# Side-chain swaps in a nanobody against a LysR-family regulator

The target is a LysR-family transcriptional regulator from Heliorestis, and the sequence used here may be only one domain of it. The site is a helical surface on which hydrophobic side chains lie among acidic and basic ones. The binder is a nanobody (VHH).

Target sequence: MNFNQLKVFCLVAEVKSFSKAAKLAHLTQPAISSQIQSLESTLGATLFTRTSTGVYLTDAGQVAHHYIKKMLLIQEELNDQLRLHDQYLP

Starting nanobody: QVQLVESGGGSVQAGGSLRLSCAASGNTSSLYAMGWFRQGPGKEREGVASIKIRSGRTYYTDSVKGRFTISQDNAKNTIYLQMNSLKPEDTAMYFCAGLTEFSYYPFYLLESGYWGRGTQVTVSS

Predicted starting complex, target first:
Amino acid sequence: MNFNQLKVFCLVAEVKSFSKAAKLAHLTQPAISSQIQSLESTLGATLFTRTSTGVYLTDAGQVAHHYIKKMLLIQEELNDQLRLHDQYLP
Amino acid sequence: QVQLVESGGGSVQAGGSLRLSCAASGNTSSLYAMGWFRQGPGKEREGVASIKIRSGRTYYTDSVKGRFTISQDNAKNTIYLQMNSLKPEDTAMYFCAGLTEFSYYPFYLLESGYWGRGTQVTVSS
């Protein structure tokens, strides 16, 4: 499990489309699908369901989405705090 | 608890300009992103522009690229939307939104964020 997989997961959940997520992330659709499959394997759960009407989060996907958003916010805060400390260095 | 107040709406002729403002108050240090949404008559609410507060990264929907500019004044906890070359199709209620959690493209997930009451923009031909 890595942060790129977590970001790709959030993007697919946001746009509800593997093909649109691929365009926005500048990746191929097979690459997006592979990263999601790897994340699902690591978590031991199916996170998305594909229907005739689109891509949706499963119940496990909704739980994962809630927590993954928190993890990514903390990561961005860490990077911001480290950047602020660098700015104080003469 | 974040509160958002929009201003700057009004009526303008096609080709004109307006500048919207959105002031944030309350626990503003928790804001990750802010942005503008709009809802035209009989249409679904759509994202217009967003900005990540710390990085300053901006995002625009295709229909406004090159015409609208989002910006921020962090000292005033305020974002702006400069709207140029306005078209009748831009007529809508414009809402300010704020988000305190991660989103890859913030204007897709602001449904779970904080919202202002909106300011009306009317563009007549």

Residues are numbered sequentially along each chain, without an antibody numbering scheme. All structures and changes in binding described here are computed predictions, not measurements.

In the starting model, the binder's CDR1 places Y32 against target L73 and E76. From CDR2, K52 and R54 form salt bridges with target E76 and D80, respectively. CDR3 reaches across the site, from target K69 and L72 to target L11, E14 and L24. Each mutant is made from the baseline, the best design so far, and is compared with it.

## L109->P

Carrying L109->P, the binder is predicted to bind like the baseline. In CDR3, L109 rests against target E14. Proline makes no lasting contact there, but the neighboring binder residue L110 now meets E14, which may make up for the loss. The swap is not kept.

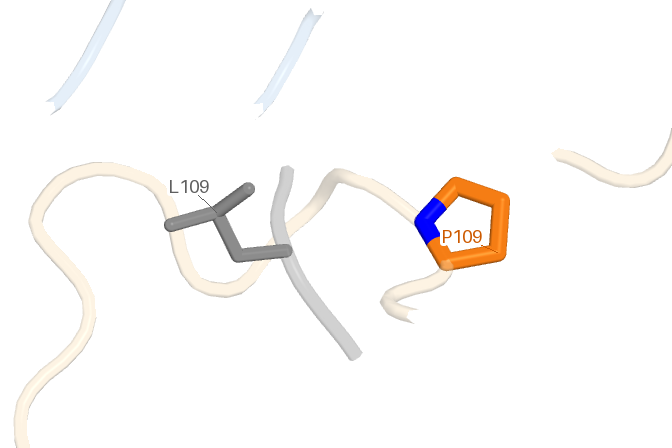
The L109->P swap is shown with the old binder laid onto the new pose, the old side chain gray and the new one orange; target residues, blue in close-ups, are too distant to appear here. Only one of the repeated predictions is pictured each time, with dashes for its possible hydrogen bonds; the text counts only contacts that most of the models share.

## F102->Y

The binder bearing F102->Y outperforms the baseline in the model. F102, in CDR3, lies among target C10, K69, L72, L73 and E76, and tyrosine retains these neighbors except for L73. Elsewhere, binder Y108 stops packing against target K20, although a hydrogen bond links them.

Tyrosine keeps the aromatic ring and adds a hydroxyl, which plausibly suits a hydrophobic patch with charged edges. No hydrogen bond from that hydroxyl to the target appears, however, so the contacts do not establish the cause. This mutant becomes the baseline.

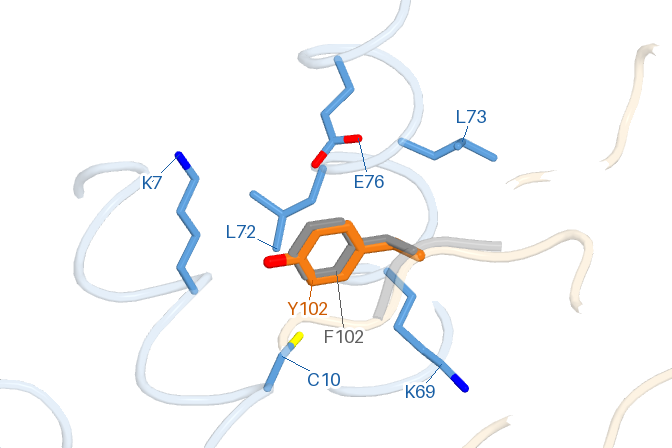
The F102->Y swap is shown among target K7, C10, K69, L72, L73 and E76.

## Y102->T + Y108->N

If the binder undergoes Y102->T + Y108->N, its complex with the target is expected to form far less readily. In the baseline, Y102 covers the patch around target L72, while Y108, also in CDR3, touches target V15 and hydrogen-bonds to target K20. The mutant cannot be placed reliably on the target. Replacing both rings with small polar groups probably removes much of the buried surface, but the effects of the swaps cannot be separated. Neither is kept.

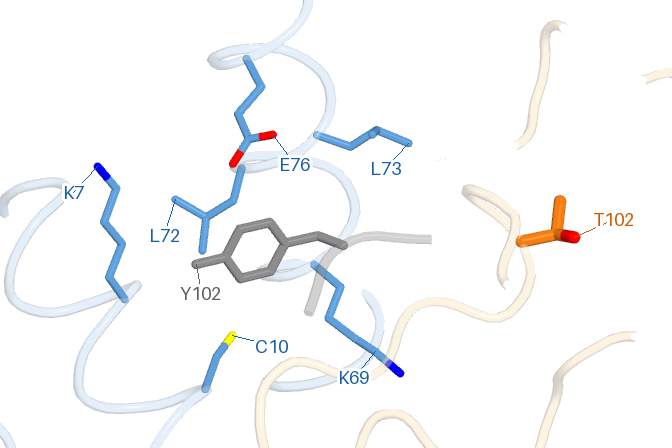
The Y102->T swap is shown with the mutant laid onto the baseline pose, near target C10, K69, L72 and E76.

## R54->H

Following R54->H, the target is predicted to be bound about as well as by the baseline. In the current baseline, R54 of CDR2 forms a salt bridge with target E77 and lies against target D80. Histidine, shorter and mostly uncharged, keeps the D80 contact and gives up the bridge. That charge pair therefore seems dispensable in this setting. The baseline retains arginine.

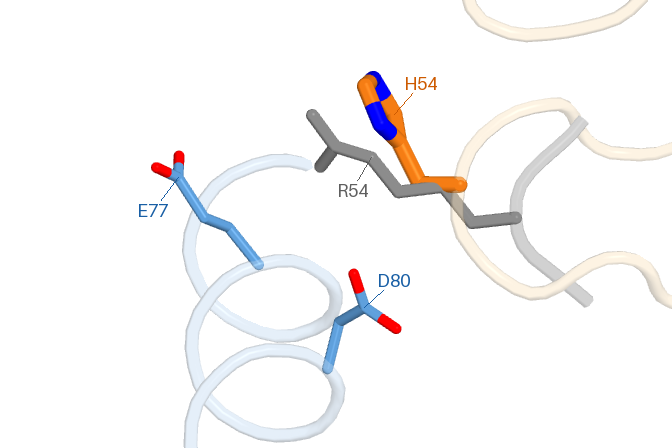
The R54->H swap is shown beside target E77 and D80.

## S103->P

S103->P is a large loss for predicted binding. S103, in CDR3, hydrogen-bonds to target E14, whereas the proline mutant has no well-defined binding position. Proline removes the hydroxyl and the backbone NH, and it also restricts the backbone's shape. Since the adjoining binder residues Y104 and Y105 hold E14 through backbone hydrogen bonds, distortion of the loop may matter more than the loss of serine's own bond. Serine stays.

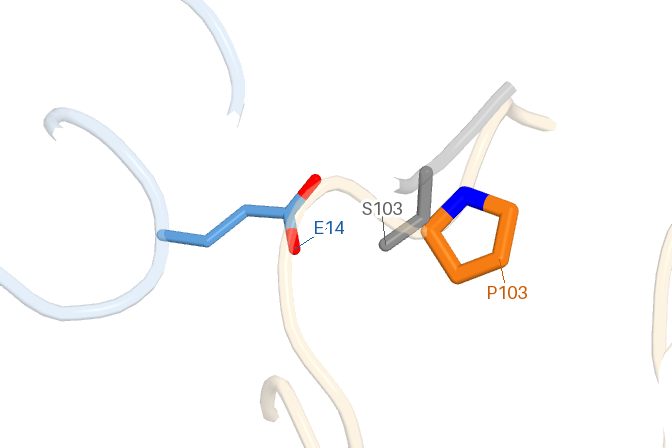
The S103->P swap is shown beside target E14, with the mutant laid onto the baseline pose.

## Y102->H + G113->A

Carrying Y102->H + G113->A, the binder is computed to bind far worse than the baseline. Y102 sits against target C10, K69, L72 and E76, while G113, late in CDR3, has no regular partner on the target. No trustworthy complex emerges for the mutant. Histidine's smaller, more polar ring may fill the patch poorly, or alanine may hinder a bend that glycine allows. Either could be responsible, and both are dropped.

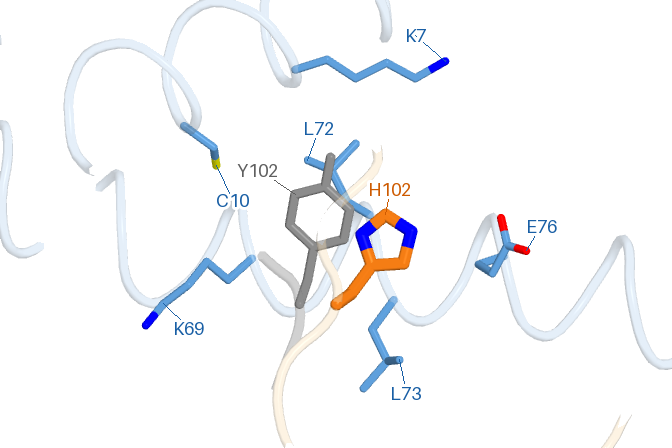
The Y102->H swap is shown with target K7, C10, K69, L72, L73 and E76.

## Y104->L

The binder bearing Y104->L falls far below the baseline in predicted binding. Y104 lays its side chain against target K7 and L11 and makes a backbone hydrogen bond to target E14. With leucine, the binder's placement is too uncertain for contacts to be read. Leucine might seem a natural partner for L11, but hydrophobicity alone appears insufficient at a position that also borders the charged K7. The swap is discarded.

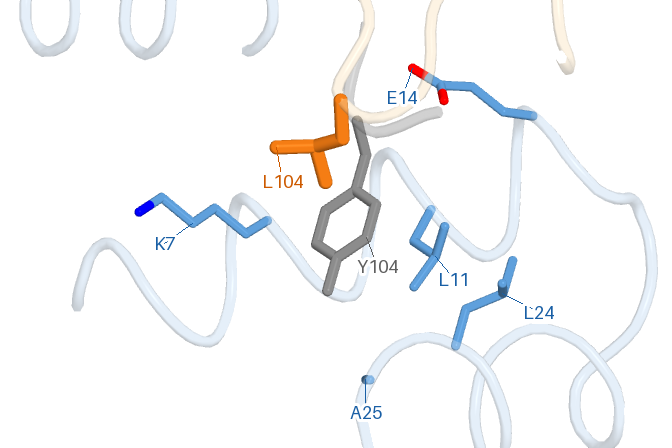
The Y104->L swap is shown near target K7, L11, E14, L24 and A25.

## Y104->E + Y108->L

If the binder undergoes Y104->E + Y108->L, the complex is expected to form less readily. E104 preserves the contact with target K7 and the backbone bond to target E14, but loses target L11. L108 touches target E14 and V15 and lacks the hydroxyl for tyrosine's hydrogen bond to target K20. Binder Y102 also parts from target E76. Any of these losses could contribute, so this mutant alone cannot assign the cost to either swap. The baseline is unchanged.

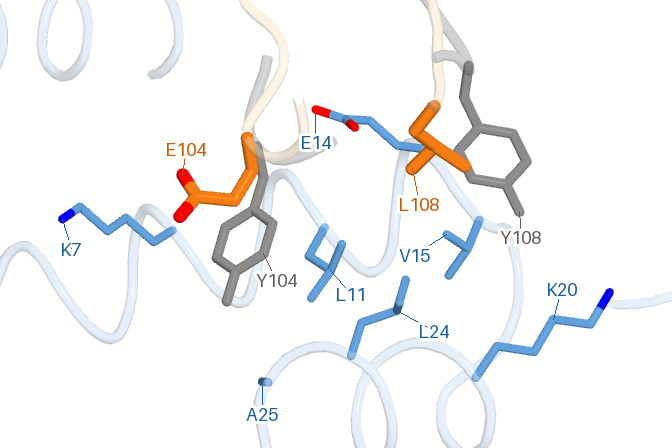
The Y104->E + Y108->L swaps are shown with target K7, L11, E14, V15, K20 and L24.

## R54->Y

Following R54->Y, the target is predicted to be bound worse than by the baseline. Arginine's salt bridge to target E77 and its contact with target D80 both disappear, and tyrosine finds no stable partner. A new contact between binder Y108 and target L24 does not offset the change. Histidine kept the D80 contact and was tolerated, which suggests that position 54 benefits from some hold on this acidic stretch. Arginine remains.

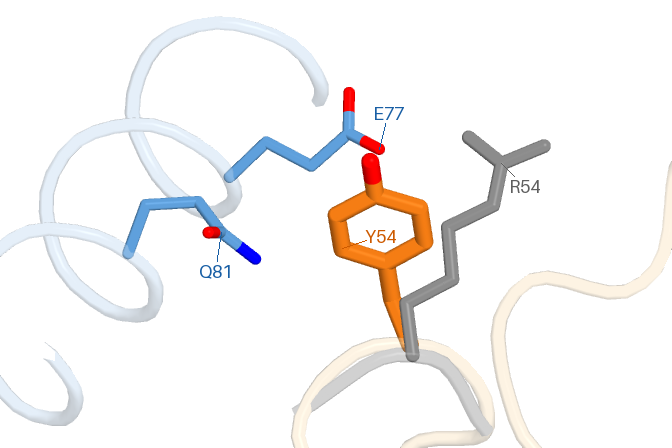
The R54->Y swap is shown near target E77 and Q81, with the old binder laid onto the new pose.

## Y102->I

Y102->I is a large loss for modelled binding. Tyrosine spans target C10, K69, L72 and E76, but the isoleucine mutant yields no dependable arrangement on the target. Here position 102 changes alone, so the effect belongs to it. Isoleucine is hydrophobic but short and branched near the backbone, and the patch appears to prefer a broad, flat ring. Tyrosine is retained.

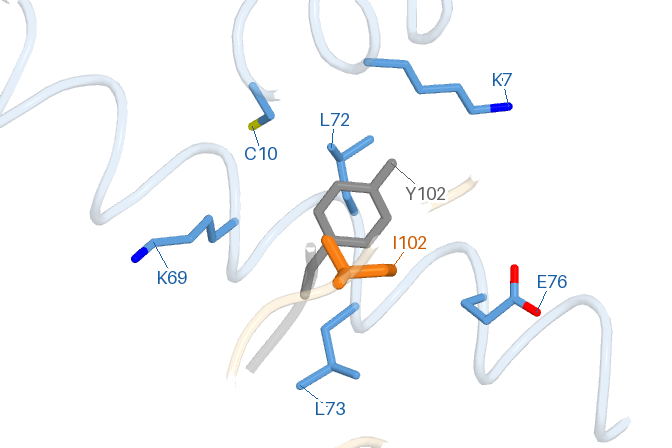
The Y102->I swap is shown among target K7, C10, K69, L72, L73 and E76.

## Y104->E + L109->I

Carrying Y104->E + L109->I, the binder is predicted to bind far better than the baseline. This time E104 keeps tyrosine's contacts with both target K7 and L11, along with the backbone bond to target E14. I109 lacks leucine's contact with E14.

The rest of the interface adjusts. Binder K52 settles against target E76, binder Y105 reaches target V15, and binder R57 comes near target R83, a potentially repulsive pairing. Binder Y102 loses target C10 and E76, and binder S103 loses its hydrogen bond to E14.

Glutamate may suit position 104 because its methylene groups can lie against L11 while its charge complements K7, although no salt bridge is seen. Yet the same swap fared worse when paired with Y108->L, and neither of the present swaps is tested alone. The gain belongs to the pair, and both enter the baseline.

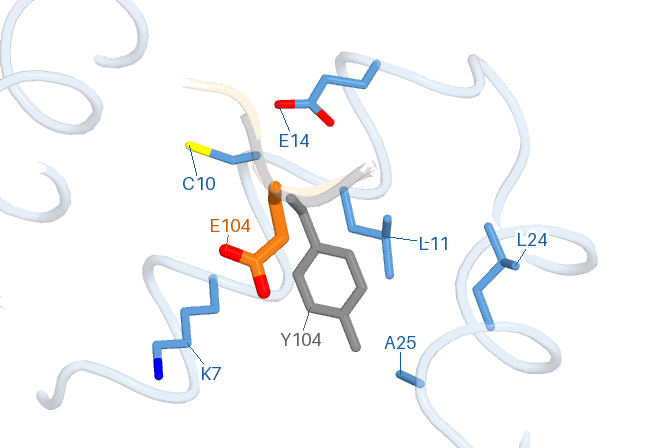
The Y104->E swap is shown with target K7, C10, L11, E14, L24 and A25.

## T100->S

The binder bearing T100->S performs like the baseline in the model. Neither threonine nor serine at this CDR3 position makes a persistent contact with the target. The swap keeps the hydroxyl and removes only a methyl group, which apparently matters little. It is not carried forward.

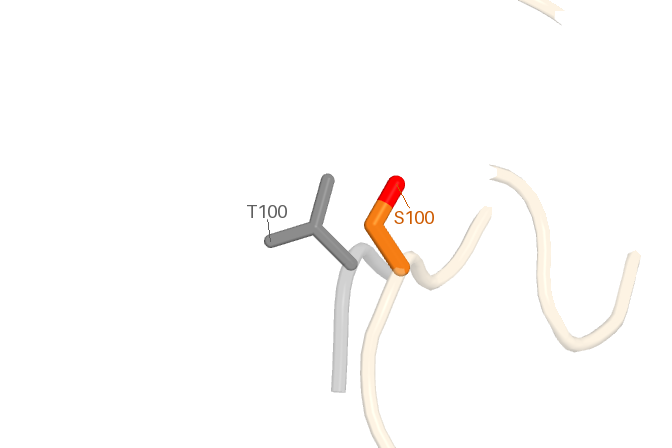
The T100->S swap is shown, with no target residue near enough to draw.

## E101->D + Y108->L

If the binder undergoes E101->D + Y108->L, the complex is expected to form far less readily. In CDR3, D101 preserves glutamate's salt bridge with target K69 and also presses against that lysine. Y108 touches target E14 in this baseline, whereas L108 touches target V15.

Binder Y102 regains target E76, and binder S103 regains its bond to E14. Binder K52 loses its close fit against E76, and binder R57 moves away from target R83. These mixed changes do not readily explain so large a loss. Y108->L has now appeared in two mutants with weaker predicted binding, though never alone. Neither swap is kept.

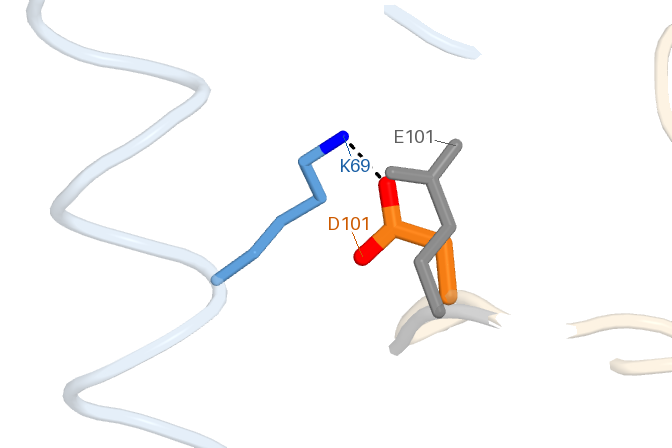
The E101->D swap is shown beside target K69.

## L99->V + T100->S

Following L99->V + T100->S, the target is predicted to be bound far worse than by the baseline. Neither CDR3 position engages the target before or after, yet packing is lost between binder K52 and target E76, and between binder Y105 and target V15. Because T100->S alone was neutral, the cost probably comes from L99->V or from the combination. Leucine may support the loop's shape in a way that the shorter valine cannot. The baseline stands.

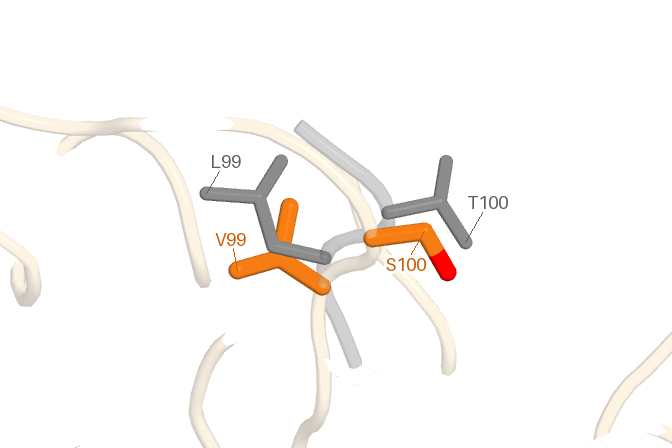
The L99->V + T100->S swaps are shown, with no target residue within drawing distance.

## E101->D

E101->D is binding-neutral in the model. Aspartate is a methylene group shorter than glutamate, but it still forms the salt bridge with target K69 and lies against its side chain. Either acid seems to serve. The earlier loss with E101->D + Y108->L therefore points to Y108->L, acting alone or together with the shorter acid. Glutamate stays in the baseline.

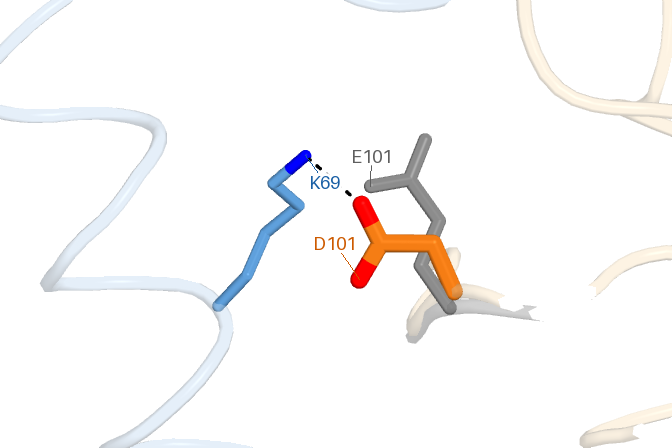
The E101->D swap is shown with target K69.

## R54->I + Y102->F

Carrying R54->I + Y102->F, the binder is computed to bind far worse than the baseline. In this baseline, R54 pairs with target E77, and Y102 lies against target K69, L72 and L73. The mutant has no reliable bound structure. Isoleucine cannot form the salt bridge, and phenylalanine reverses an earlier favorable swap, so both may contribute in unknown proportions. Both are set aside.

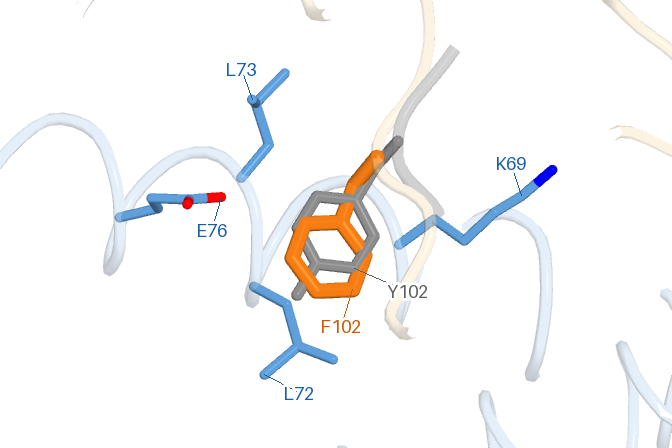
The Y102->F swap is shown among target K69, L72, L73 and E76.

## E101->G

The binder bearing E101->G is predicted to underperform the baseline by a wide margin. Glycine loses the salt bridge to target K69, and the binder shifts on the target. Binder Y102 gains target E76, but binder Y105 leaves target V15 and binder Y108 leaves target E14. Since aspartate was tolerated, an acid here probably anchors the loop, although glycine's flexibility may add to the damage. The swap is not kept.

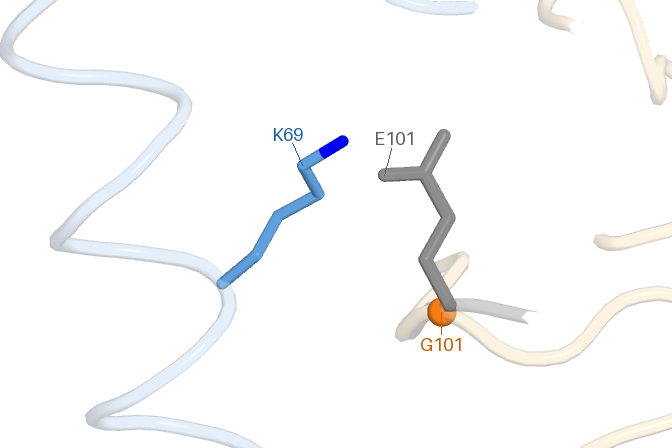
The E101->G swap is shown next to target K69.

## F102->Y + Y104->E + L109->I

The best design overall carries F102->Y + Y104->E + L109->I, all in CDR3. It is predicted to bind far better than the starting nanobody, with moderate confidence in the modelled interface.

Final nanobody: QVQLVESGGGSVQAGGSLRLSCAASGNTSSLYAMGWFRQGPGKEREGVASIKIRSGRTYYTDSVKGRFTISQDNAKNTIYLQMNSLKPEDTAMYFCAGLTEYSEYPFYILESGYWGRGTQVTVSS

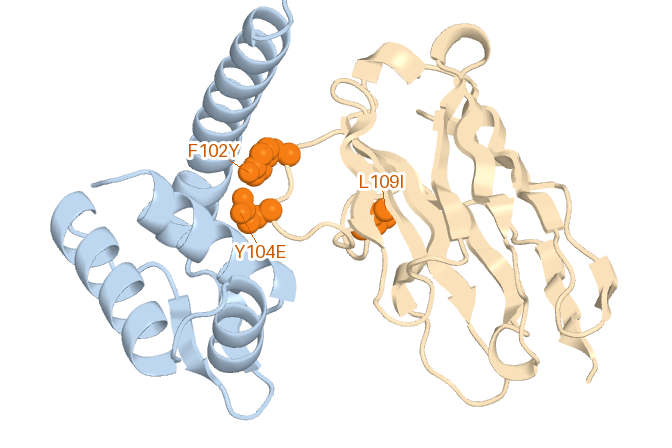
The whole final complex is shown with the target pale blue, the binder pale orange and the side chains changed by F102->Y + Y104->E + L109->I as orange spheres.

## What this target wants from a binder

The predictions favor a CDR3 that combines aromatic packing with acids placed near the target's lysines. Binder position 101 needs an acid, glutamate or aspartate, to pair with target K69. Position 102 does best with tyrosine against target K69, L72 and L73. Glutamate at 104, beside target K7 and L11, is favored when accompanied by isoleucine at 109. Binder residues 104 and 105 hold target E14 through backbone hydrogen bonds, while Y105 covers target V15 and L24, and Y108 rests against E14.

Outside CDR3, binder Y32 and K52 engage target E76, though neither is tested by a swap. At binder position 54, arginine or histidine keeps a hold on the acidic stretch around target E77 and D80, whereas tyrosine does not.

The predictions disfavor glycine at binder position 101, isoleucine at 102, proline at 103 and leucine at 104. With less certainty, because the evidence comes from paired swaps, they also disfavor threonine or histidine at 102, removal of the ring at 108, and shortening of L99, which may shape the loop without touching the target.